Q: A glutamate on one helix of this target meets the binder through both its backbone and its charged side chain. The target is carbonic anhydrase from Candidatus Uhrbacteria: MLLNNQKNAHHCEALVVHCIDFRFHEAIRDFLKNELVIKSYDLLTIPGAAKHLTAAGSASRREGLLEDMGVSLRLHAPKKIILINHADCGAYGGASAFASVEEERKNHEAALKEAAEVLQQNFSGITVKLYYADLADKNITLSPIQ

The starting design is a 69-residue minibinder: RSASDVDYLEFSRDPGGFYVNYFDRNDRNFAKARVTEAERRAAQAFMVALEEPDRSAAAGALYEEFYLQ

Structure prediction before any mutation:
């Protein structure tokens, strides 16, 4: 039983990167399994998720994150990277740092797209999928970013 | 496009309904089928039960069932 699960443990379907924010862990896990149909993945959490893959982030945090992602790609050969930002993220100043929900979403979409370019430059040929987790009242909704 | 063009699928939803999105091997979303909640539930269970090597063929079968029909 555990050995059967470990038979596939050397290869996983995705490398997932998202924020440490506790409010979103369960919703993201459920989304990955039930909507994206991803059953095995490496997980890296970092405050701000995409932030350090953009010019707004820390160069040393970016270097560390890229190194850790490289470990996953080398050891477990995931076919895709899934990068997720979320609403009201403290690393971006929270929802109150933006004039509106729409402006907040646009900011996160831009960060995700910039981060995707950095990932594709560093990991040639890798598929990068981008999602944003909205928070309205107590409901979390994940949507793809094009 | 045919079932053999489907590499994977993703489920989605909005206020208007439930959907299945079909992707080719280049990650292009080339088709989107609207499904009922019951169809989505059954399709999710079907796909989640399969191991990775079998999912492309299963996604192709669902493409035939939900999009081509």
């Amino acid at each position: 039983m555990l050995l059967n699960n470990q038979k596939n443990a050397h290869h996983c379907e995705a490398l997932v990167v998202h924020c440490i924010d506790f409010r979103f862990h369960e919703a993201i896990r459920d989304f990955l399994k039930n909507e994206l149909v991803i059953k095995s993945y490496d997980l890296l959490t970092i405050p701000g998720a995409a932030k350090h893959l953009t010019a707004a982030g820390s160069a040393s945090r970016r270097e560390g994150l890229l190194e850790d992602m490289g470990v996953s790609l080398r050891l477990h050969a995931p076919k895709k990277i899934i990068l997720i930002n979320h609403a009201d993220c403290g690393a971006y100043g929270g929802a109150s740092a933006f004039a509106s929900v729409e402006e907040e979403r646009k900011n996160h979409e831009a960060a995700l797209k910039e981060a995707a370019e950095v990932l594709q430059q560093n990991f040639s040929g890798i598929t990068v999928k981008l999602y944003y987790a909205d928070l309205a009242d107590k409901n979390i909704t994940l949507s793809p970013i094009q | 496009r045919s079932a053999s063009d489907v590499d994977y699928l993703e489920f989605s939803r909005d206020p208007g309904g439930f959907y299945v999105n079909y992707f080719d091997r280049n990650d292009r979303n080339f088709a989107k089928a609207r499904v009922t909640e019951a169809e989505r539930r059954a399709a999710q269970a079907f796909m989640v039960a399969l191991e990775e090597p079998d999912r492309s063929a299963a996604a192709g079968a669902l493409y035939e069932e939900f999009y081509l029909q």

How do they fit together?

A: Every structure and effect here comes from a prediction model's assessment of the interface, not from measurement. That glutamate, target E35, shares a backbone hydrogen bond with binder F11 and a salt bridge with binder R40. Beside it, target L36 and V37 offer a nonpolar patch, while target E13, K39, K79 and K129 supply further charged partners.

Q: What does E10D do on the binder's first strand?

A: It is predicted to destabilize the complex greatly. Binder E10 rests against target L36, forms a salt bridge with K129 and hydrogen-bonds to Y131. Aspartate is one methylene shorter and may not reach those partners, though the variant has no reliable pose to inspect. The parent, meaning the best design so far, stays unchanged.

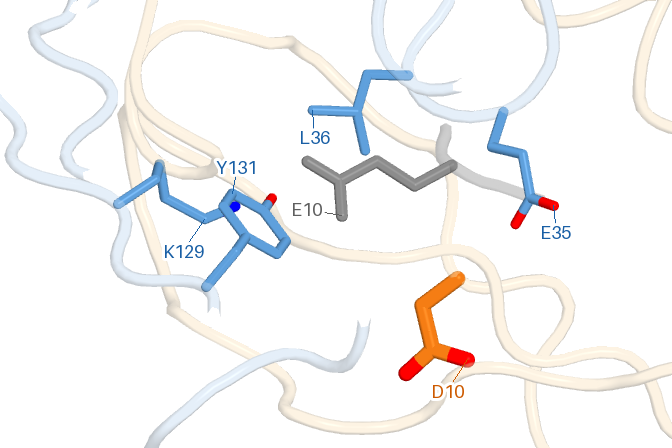
E10D overlaid on the parent's pose, with the old side chain gray, the new one orange, and target E35, L36, K129 and Y131 blue. The close-ups each come from a single predicted structure, whose polar contacts are dashed; the text counts only contacts that most of the models share.

Q: And M47F, in the binder's first helix?

A: This variant underperforms in silico. Binder M47 lies against target V37, and with phenylalanine the binder's placement becomes uncertain. A rigid ring may fit there less readily than flexible methionine.

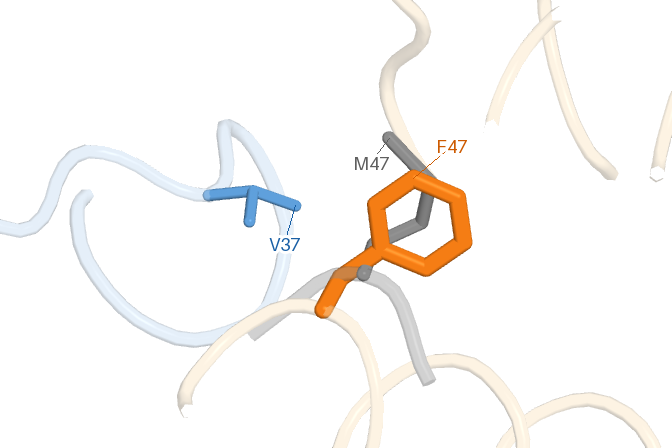
M47F beside target V37.

Q: What about E10F+F11Y+S12L, all on the first strand?

A: The predicted effect is strongly negative, and no dependable pose emerges. Binder position 10 loses the carboxylate that engages target K129 and Y131, F11 gains a hydroxyl on the ring that meets target E35 and V37, and S12, which only grazes E35, grows bulkier. The blame cannot be apportioned.

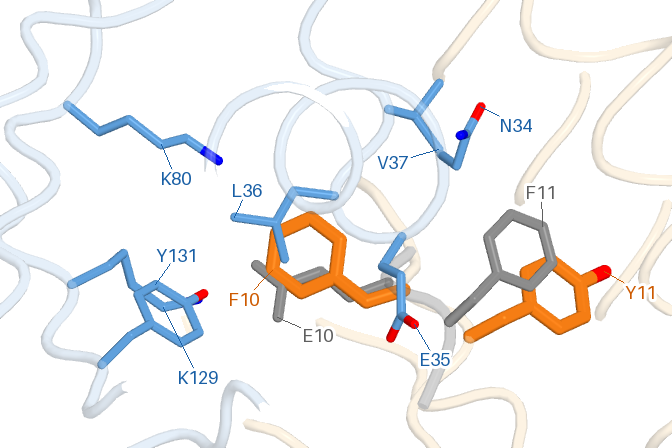
E10F and F11Y overlaid on the parent's pose, near target E35, L36, V37, K129 and Y131.

Q: How does the loop substitution E51D fare?

A: It outperforms the parent in silico and is carried forward. Binder E51 forms a salt bridge with target K39, whereas D51 only brushes that lysine in this prediction. That change does not explain the gain, although a shorter acid might suit the loop's shape.

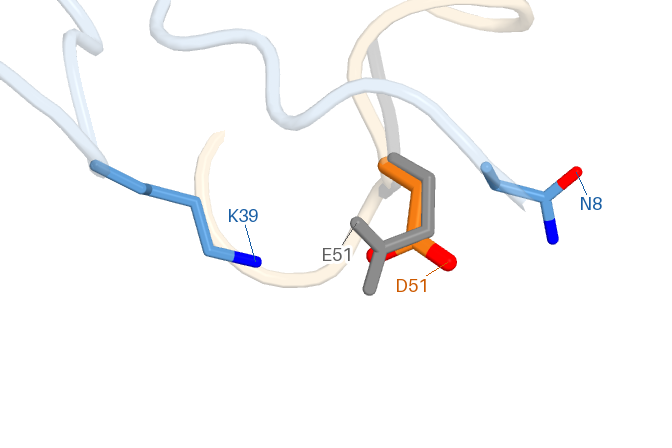
E51D with target N8 and K39.

Q: What happens with N26G+T36S+D51E?

A: The variant is less likely to bind, by the model. Binder loop positions 26 and 36 make no lasting target contact before or after. E51 regains its salt bridge with target K39, but binder E52 loses the parent's hydrogen bond to target H11. This fits a preference for D51, though the other substitutions may contribute.

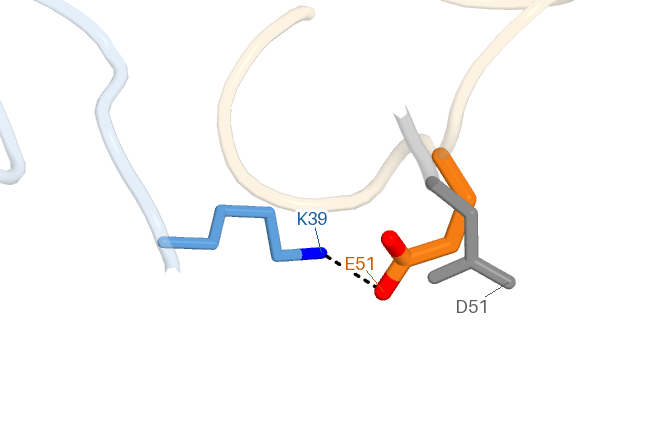
D51E next to target K39.

Q: And E10D, with D51 in the parent?

A: It is predicted to be very harmful. Binder E10 still engages target L36, K129 and Y131 in the parent, and the model cannot place the variant with confidence. The distant loop change does not appear to compensate.

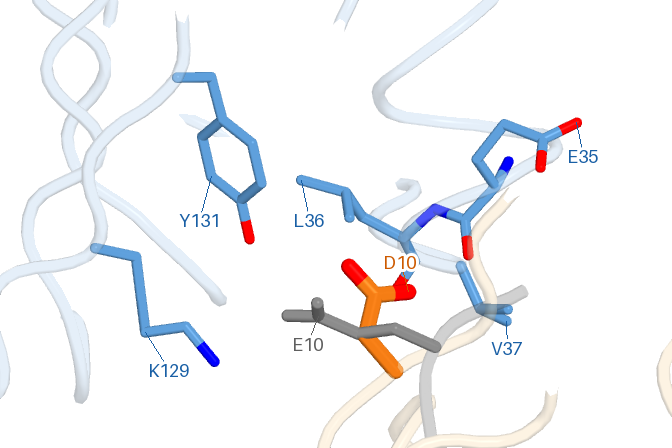
E10D superimposed on the parent's pose, with target L36, K129 and Y131.

Q: What does L9F+F11R+M47I do?

A: It underperforms by a wide margin in silico, with no trustworthy pose. Binder L9 only skims target L36 and V37, but F11 and M47 both press against V37. Adding charge at one and branching at the other could spoil that nonpolar contact, though the substitutions cannot be separated here.

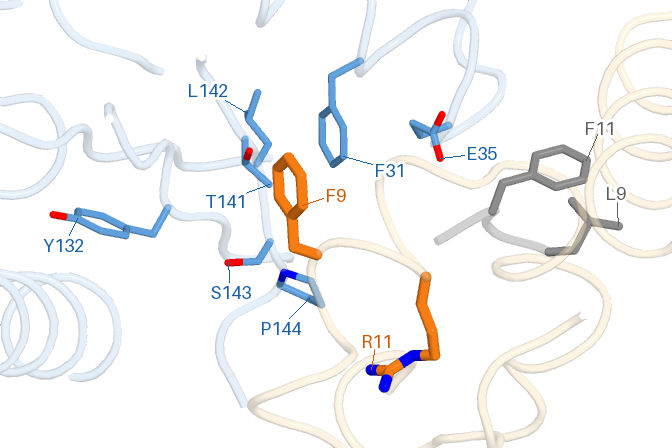
F11R and L9F overlaid on the parent's pose, near target F31, E35, Y132 and L142.

Q: And F11R alone?

A: The predicted effect is large and negative. Binder F11 lays its ring against target E35 and V37, while the arginine variant has no clear placement. Arginine could in principle pair with E35, so the result suggests that nonpolar packing matters more here than opposite charge.

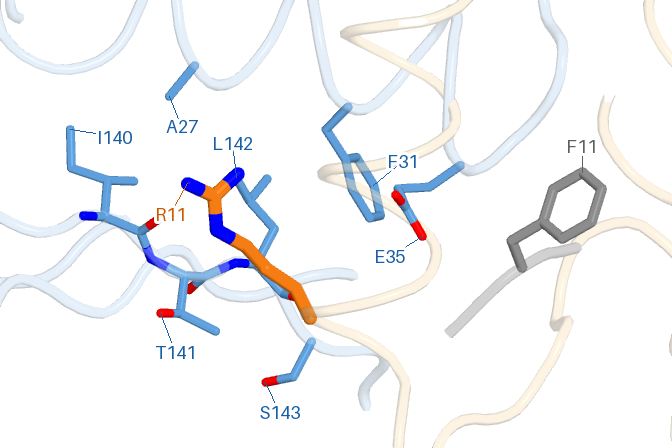
F11R superimposed on the parent's pose, near target F31, E35, I140 and L142.

Q: What about Y8E+D27H+A49E?

A: By the model, this variant is much less likely to bind. Binder position 8 trades a hydrogen bond to target K129 for a salt bridge with K80, and H27 keeps the contacts with target T127. Position 49 goes from grazing target K39 to a backbone hydrogen bond with it, but binder V48 loses its own. Binder E52 also loses its bond to target H11, along with its close approach to the like charge of E13. The losses may outweigh the gains, but no single cause is isolated.

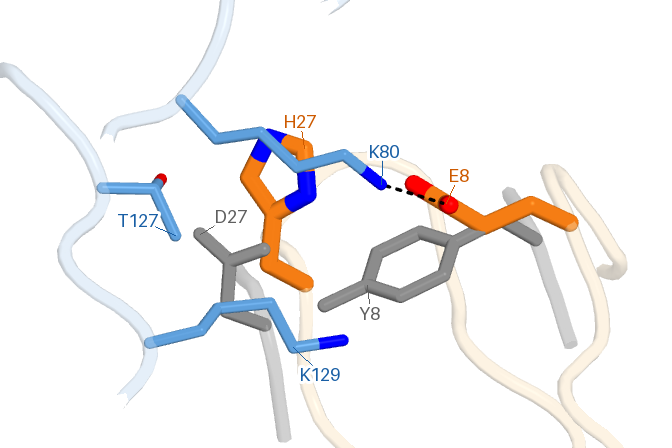
D27H and Y8E with target K80, T127 and K129.

Q: How does R40K, in the first helix, turn out?

A: It is predicted to stabilize the complex and joins D51 in the parent. Both arginine and lysine form a salt bridge with target E35, so the charge pairing survives. The contacts do not show why lysine is preferred.

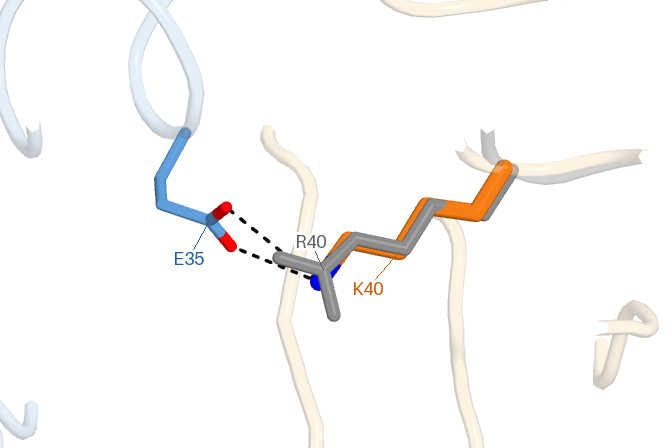
R40K beside target E35.

Q: What does E10D do alongside K40 and D51?

A: It underperforms heavily in silico. The parent's E10 contacts with target L36, K129 and Y131 again give way to an uncertain pose. Keeping the negative charge is apparently insufficient in this background.

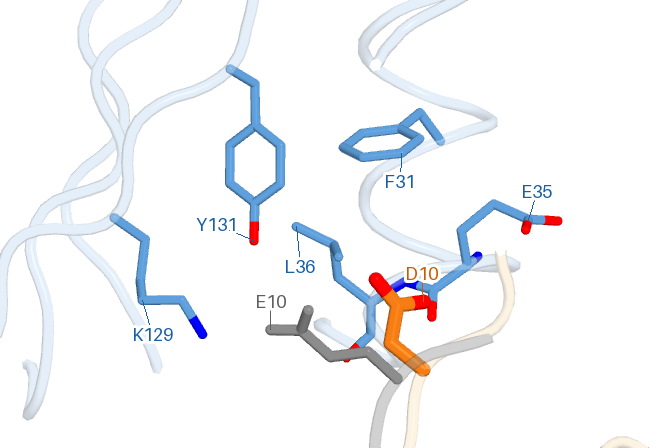
E10D overlaid on the parent's pose, with target E35, L36, K129 and Y131.

Q: And P15E, in a binder loop?

A: It is predicted to be harmless but brings no clear gain, so the parent keeps proline. Neither residue holds a steady contact with the target, which fits the neutral result.

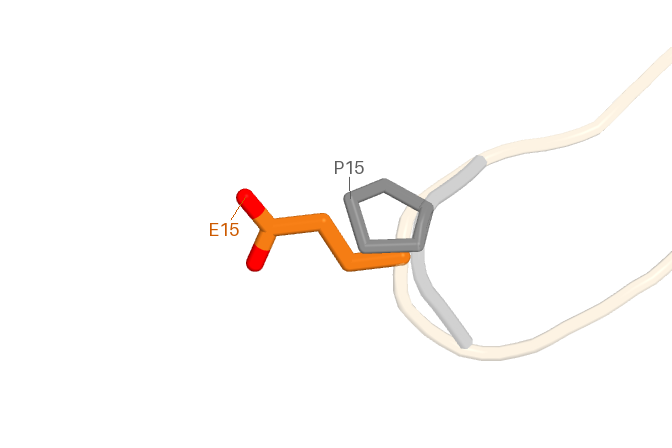
P15E, with no target residue close enough to be drawn.

Q: What is the effect of E10H?

A: The predicted effect is negative. Binder H10 still leans on target L36, but the salt bridge with K129 and the hydrogen bond to Y131 disappear. A mostly neutral ring probably leaves that lysine short of a charged partner.

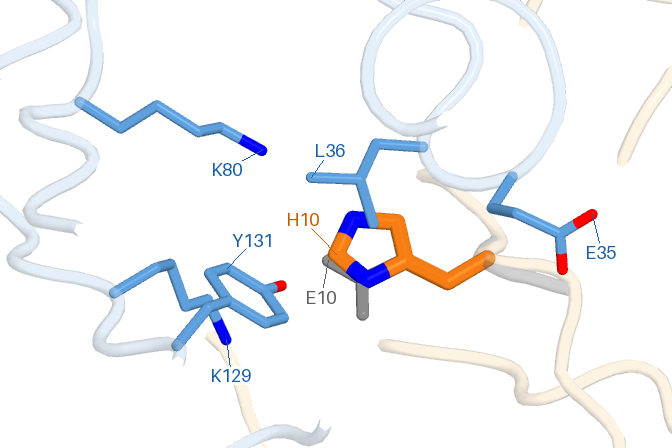
E10H among target L36, K80, K129 and Y131.

Q: How about the loop substitution G16R?

A: It is predicted to destabilize the complex severely. Binder G16 has no persistent target contact and the variant has no reliable pose, so contacts offer no explanation. Glycine may allow a backbone turn that arginine adopts poorly.

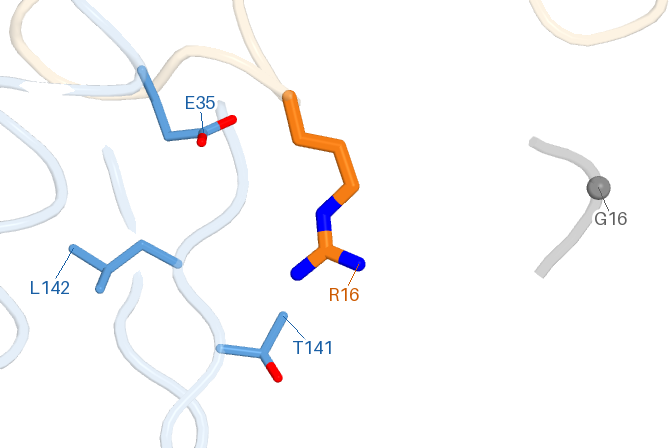
G16R superimposed on the parent's pose, near target E35, T141 and L142.

Q: What happens with E10D+R13S+P15E?

A: The combination is predicted to be helpful, and all three substitutions enter the parent. Binder D10 stays against target L36 but gives up K129 and Y131. Meanwhile binder D27 exchanges its hydrogen bond to target T127 for a salt bridge with K129, which may make the shorter acid acceptable.

Binder positions 13 and 15 have no steady target contact before or after. E10D alone is strongly unfavorable, P15E alone is neutral, and R13S is not examined separately, so the credit belongs to the set. Its more negative net charge might suit this lysine-rich site.

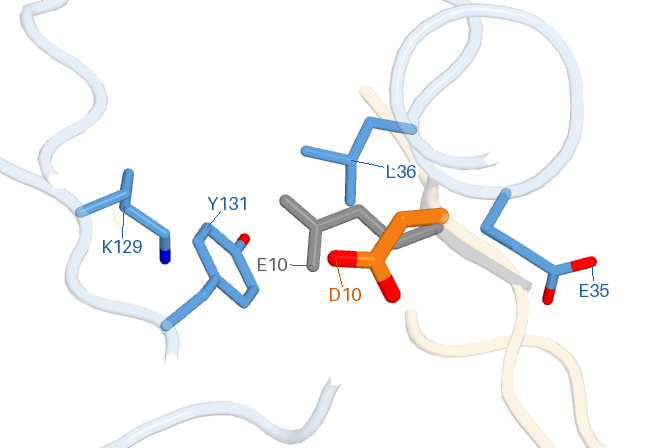
E10D with target E35, L36, K129 and Y131.

Q: What does E52R do in the binder's second helix?

A: It makes binding far less likely, by the model. Binder E52 hydrogen-bonds to target H11 and sits against E13 despite their like charges. R52 still touches E13, but forms no salt bridge with it and loses the H11 bond. Binder D51 also loses the salt bridge it now makes with target K39, and binder R55 comes off target V37, suggesting a disturbance that spreads to neighbors.

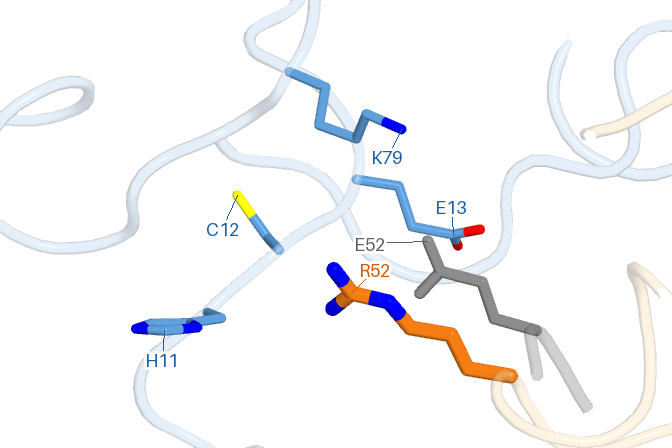
E52R near target H11, C12, E13 and K79.

Q: And R55Q, in the same helix?

A: It is predicted to be harmful. Binder R55 forms a salt bridge with target E13, hydrogen-bonds to the V37 backbone, and lies along V37 and the like-charged K39. Q55 merely grazes V37, presumably lacking the reach and charge to do more. Binder M47 gains a backbone hydrogen bond to target K39, but binder D51 and E52 lose their respective bonds to target K39 and H11.

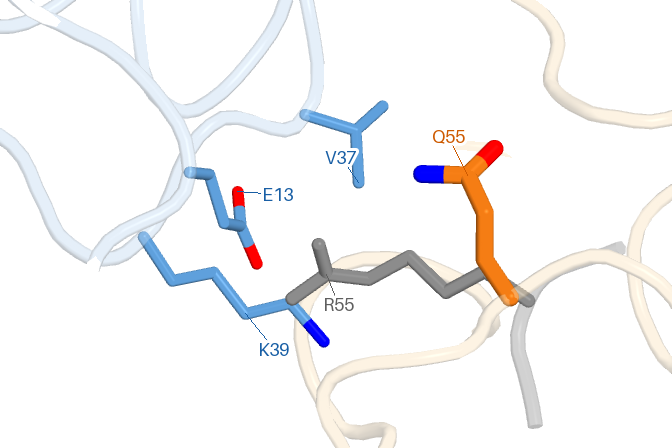
R55Q with target E13, V37 and K39.

Q: What about Q44L, in the first helix?

A: The predicted effect is strongly negative, and the binder's position becomes uncertain. Binder Q44 hydrogen-bonds to target E35 and to the backbone of N34. A leucine side chain can do neither, which likely leaves those polar groups unsatisfied.

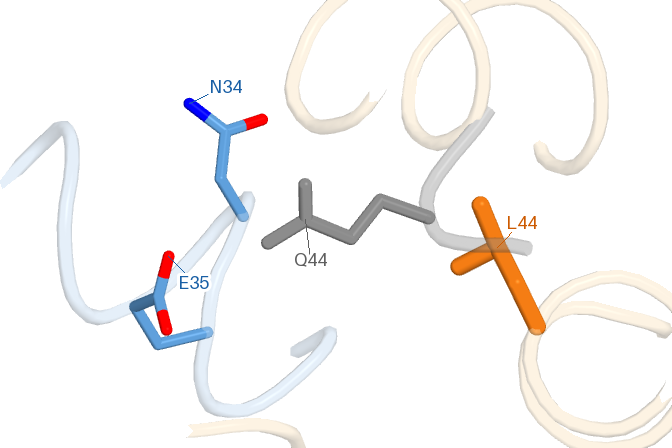
Q44L overlaid on the parent's pose, beside target N34 and E35.

Q: Which design comes out best overall?

A: The one carrying E10D+R13S+P15E+R40K+E51D, which far outperforms the start in silico and has a confidently predicted interface: RSASDVDYLDFSSDEGGFYVNYFDRNDRNFAKARVTEAEKRAAQAFMVALDEPDRSAAAGALYEEFYLQ

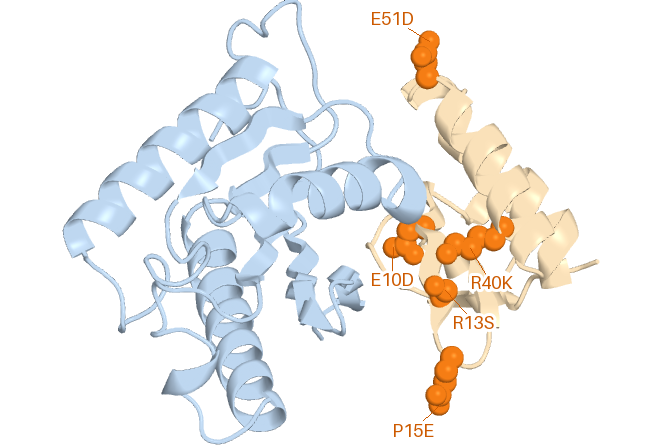
The final complex, with the target pale blue, the binder pale orange, and side chains that differ from the start as orange spheres.

Q: What does this target want from a binder?

A: The predictions favor nonpolar packing on target V37 from binder F11 and M47, with polar partners around target E35: the F11 backbone, the Q44 amide, and lysine over arginine at position 40. For target K39, they favor binder D51 and backbone hydrogen bonds involving V48 and L50. Nearby, they prefer binder E52 facing target H11 and the long, positive R55 reaching target E13. Target K129 appears to need an acid, either binder E10 or, with E10D+R13S+P15E together, D27.

They disfavor E10D or E10H alone, arginine at binder positions 11, 16 or 52, leucine at 44, phenylalanine at 47 and glutamine at 55.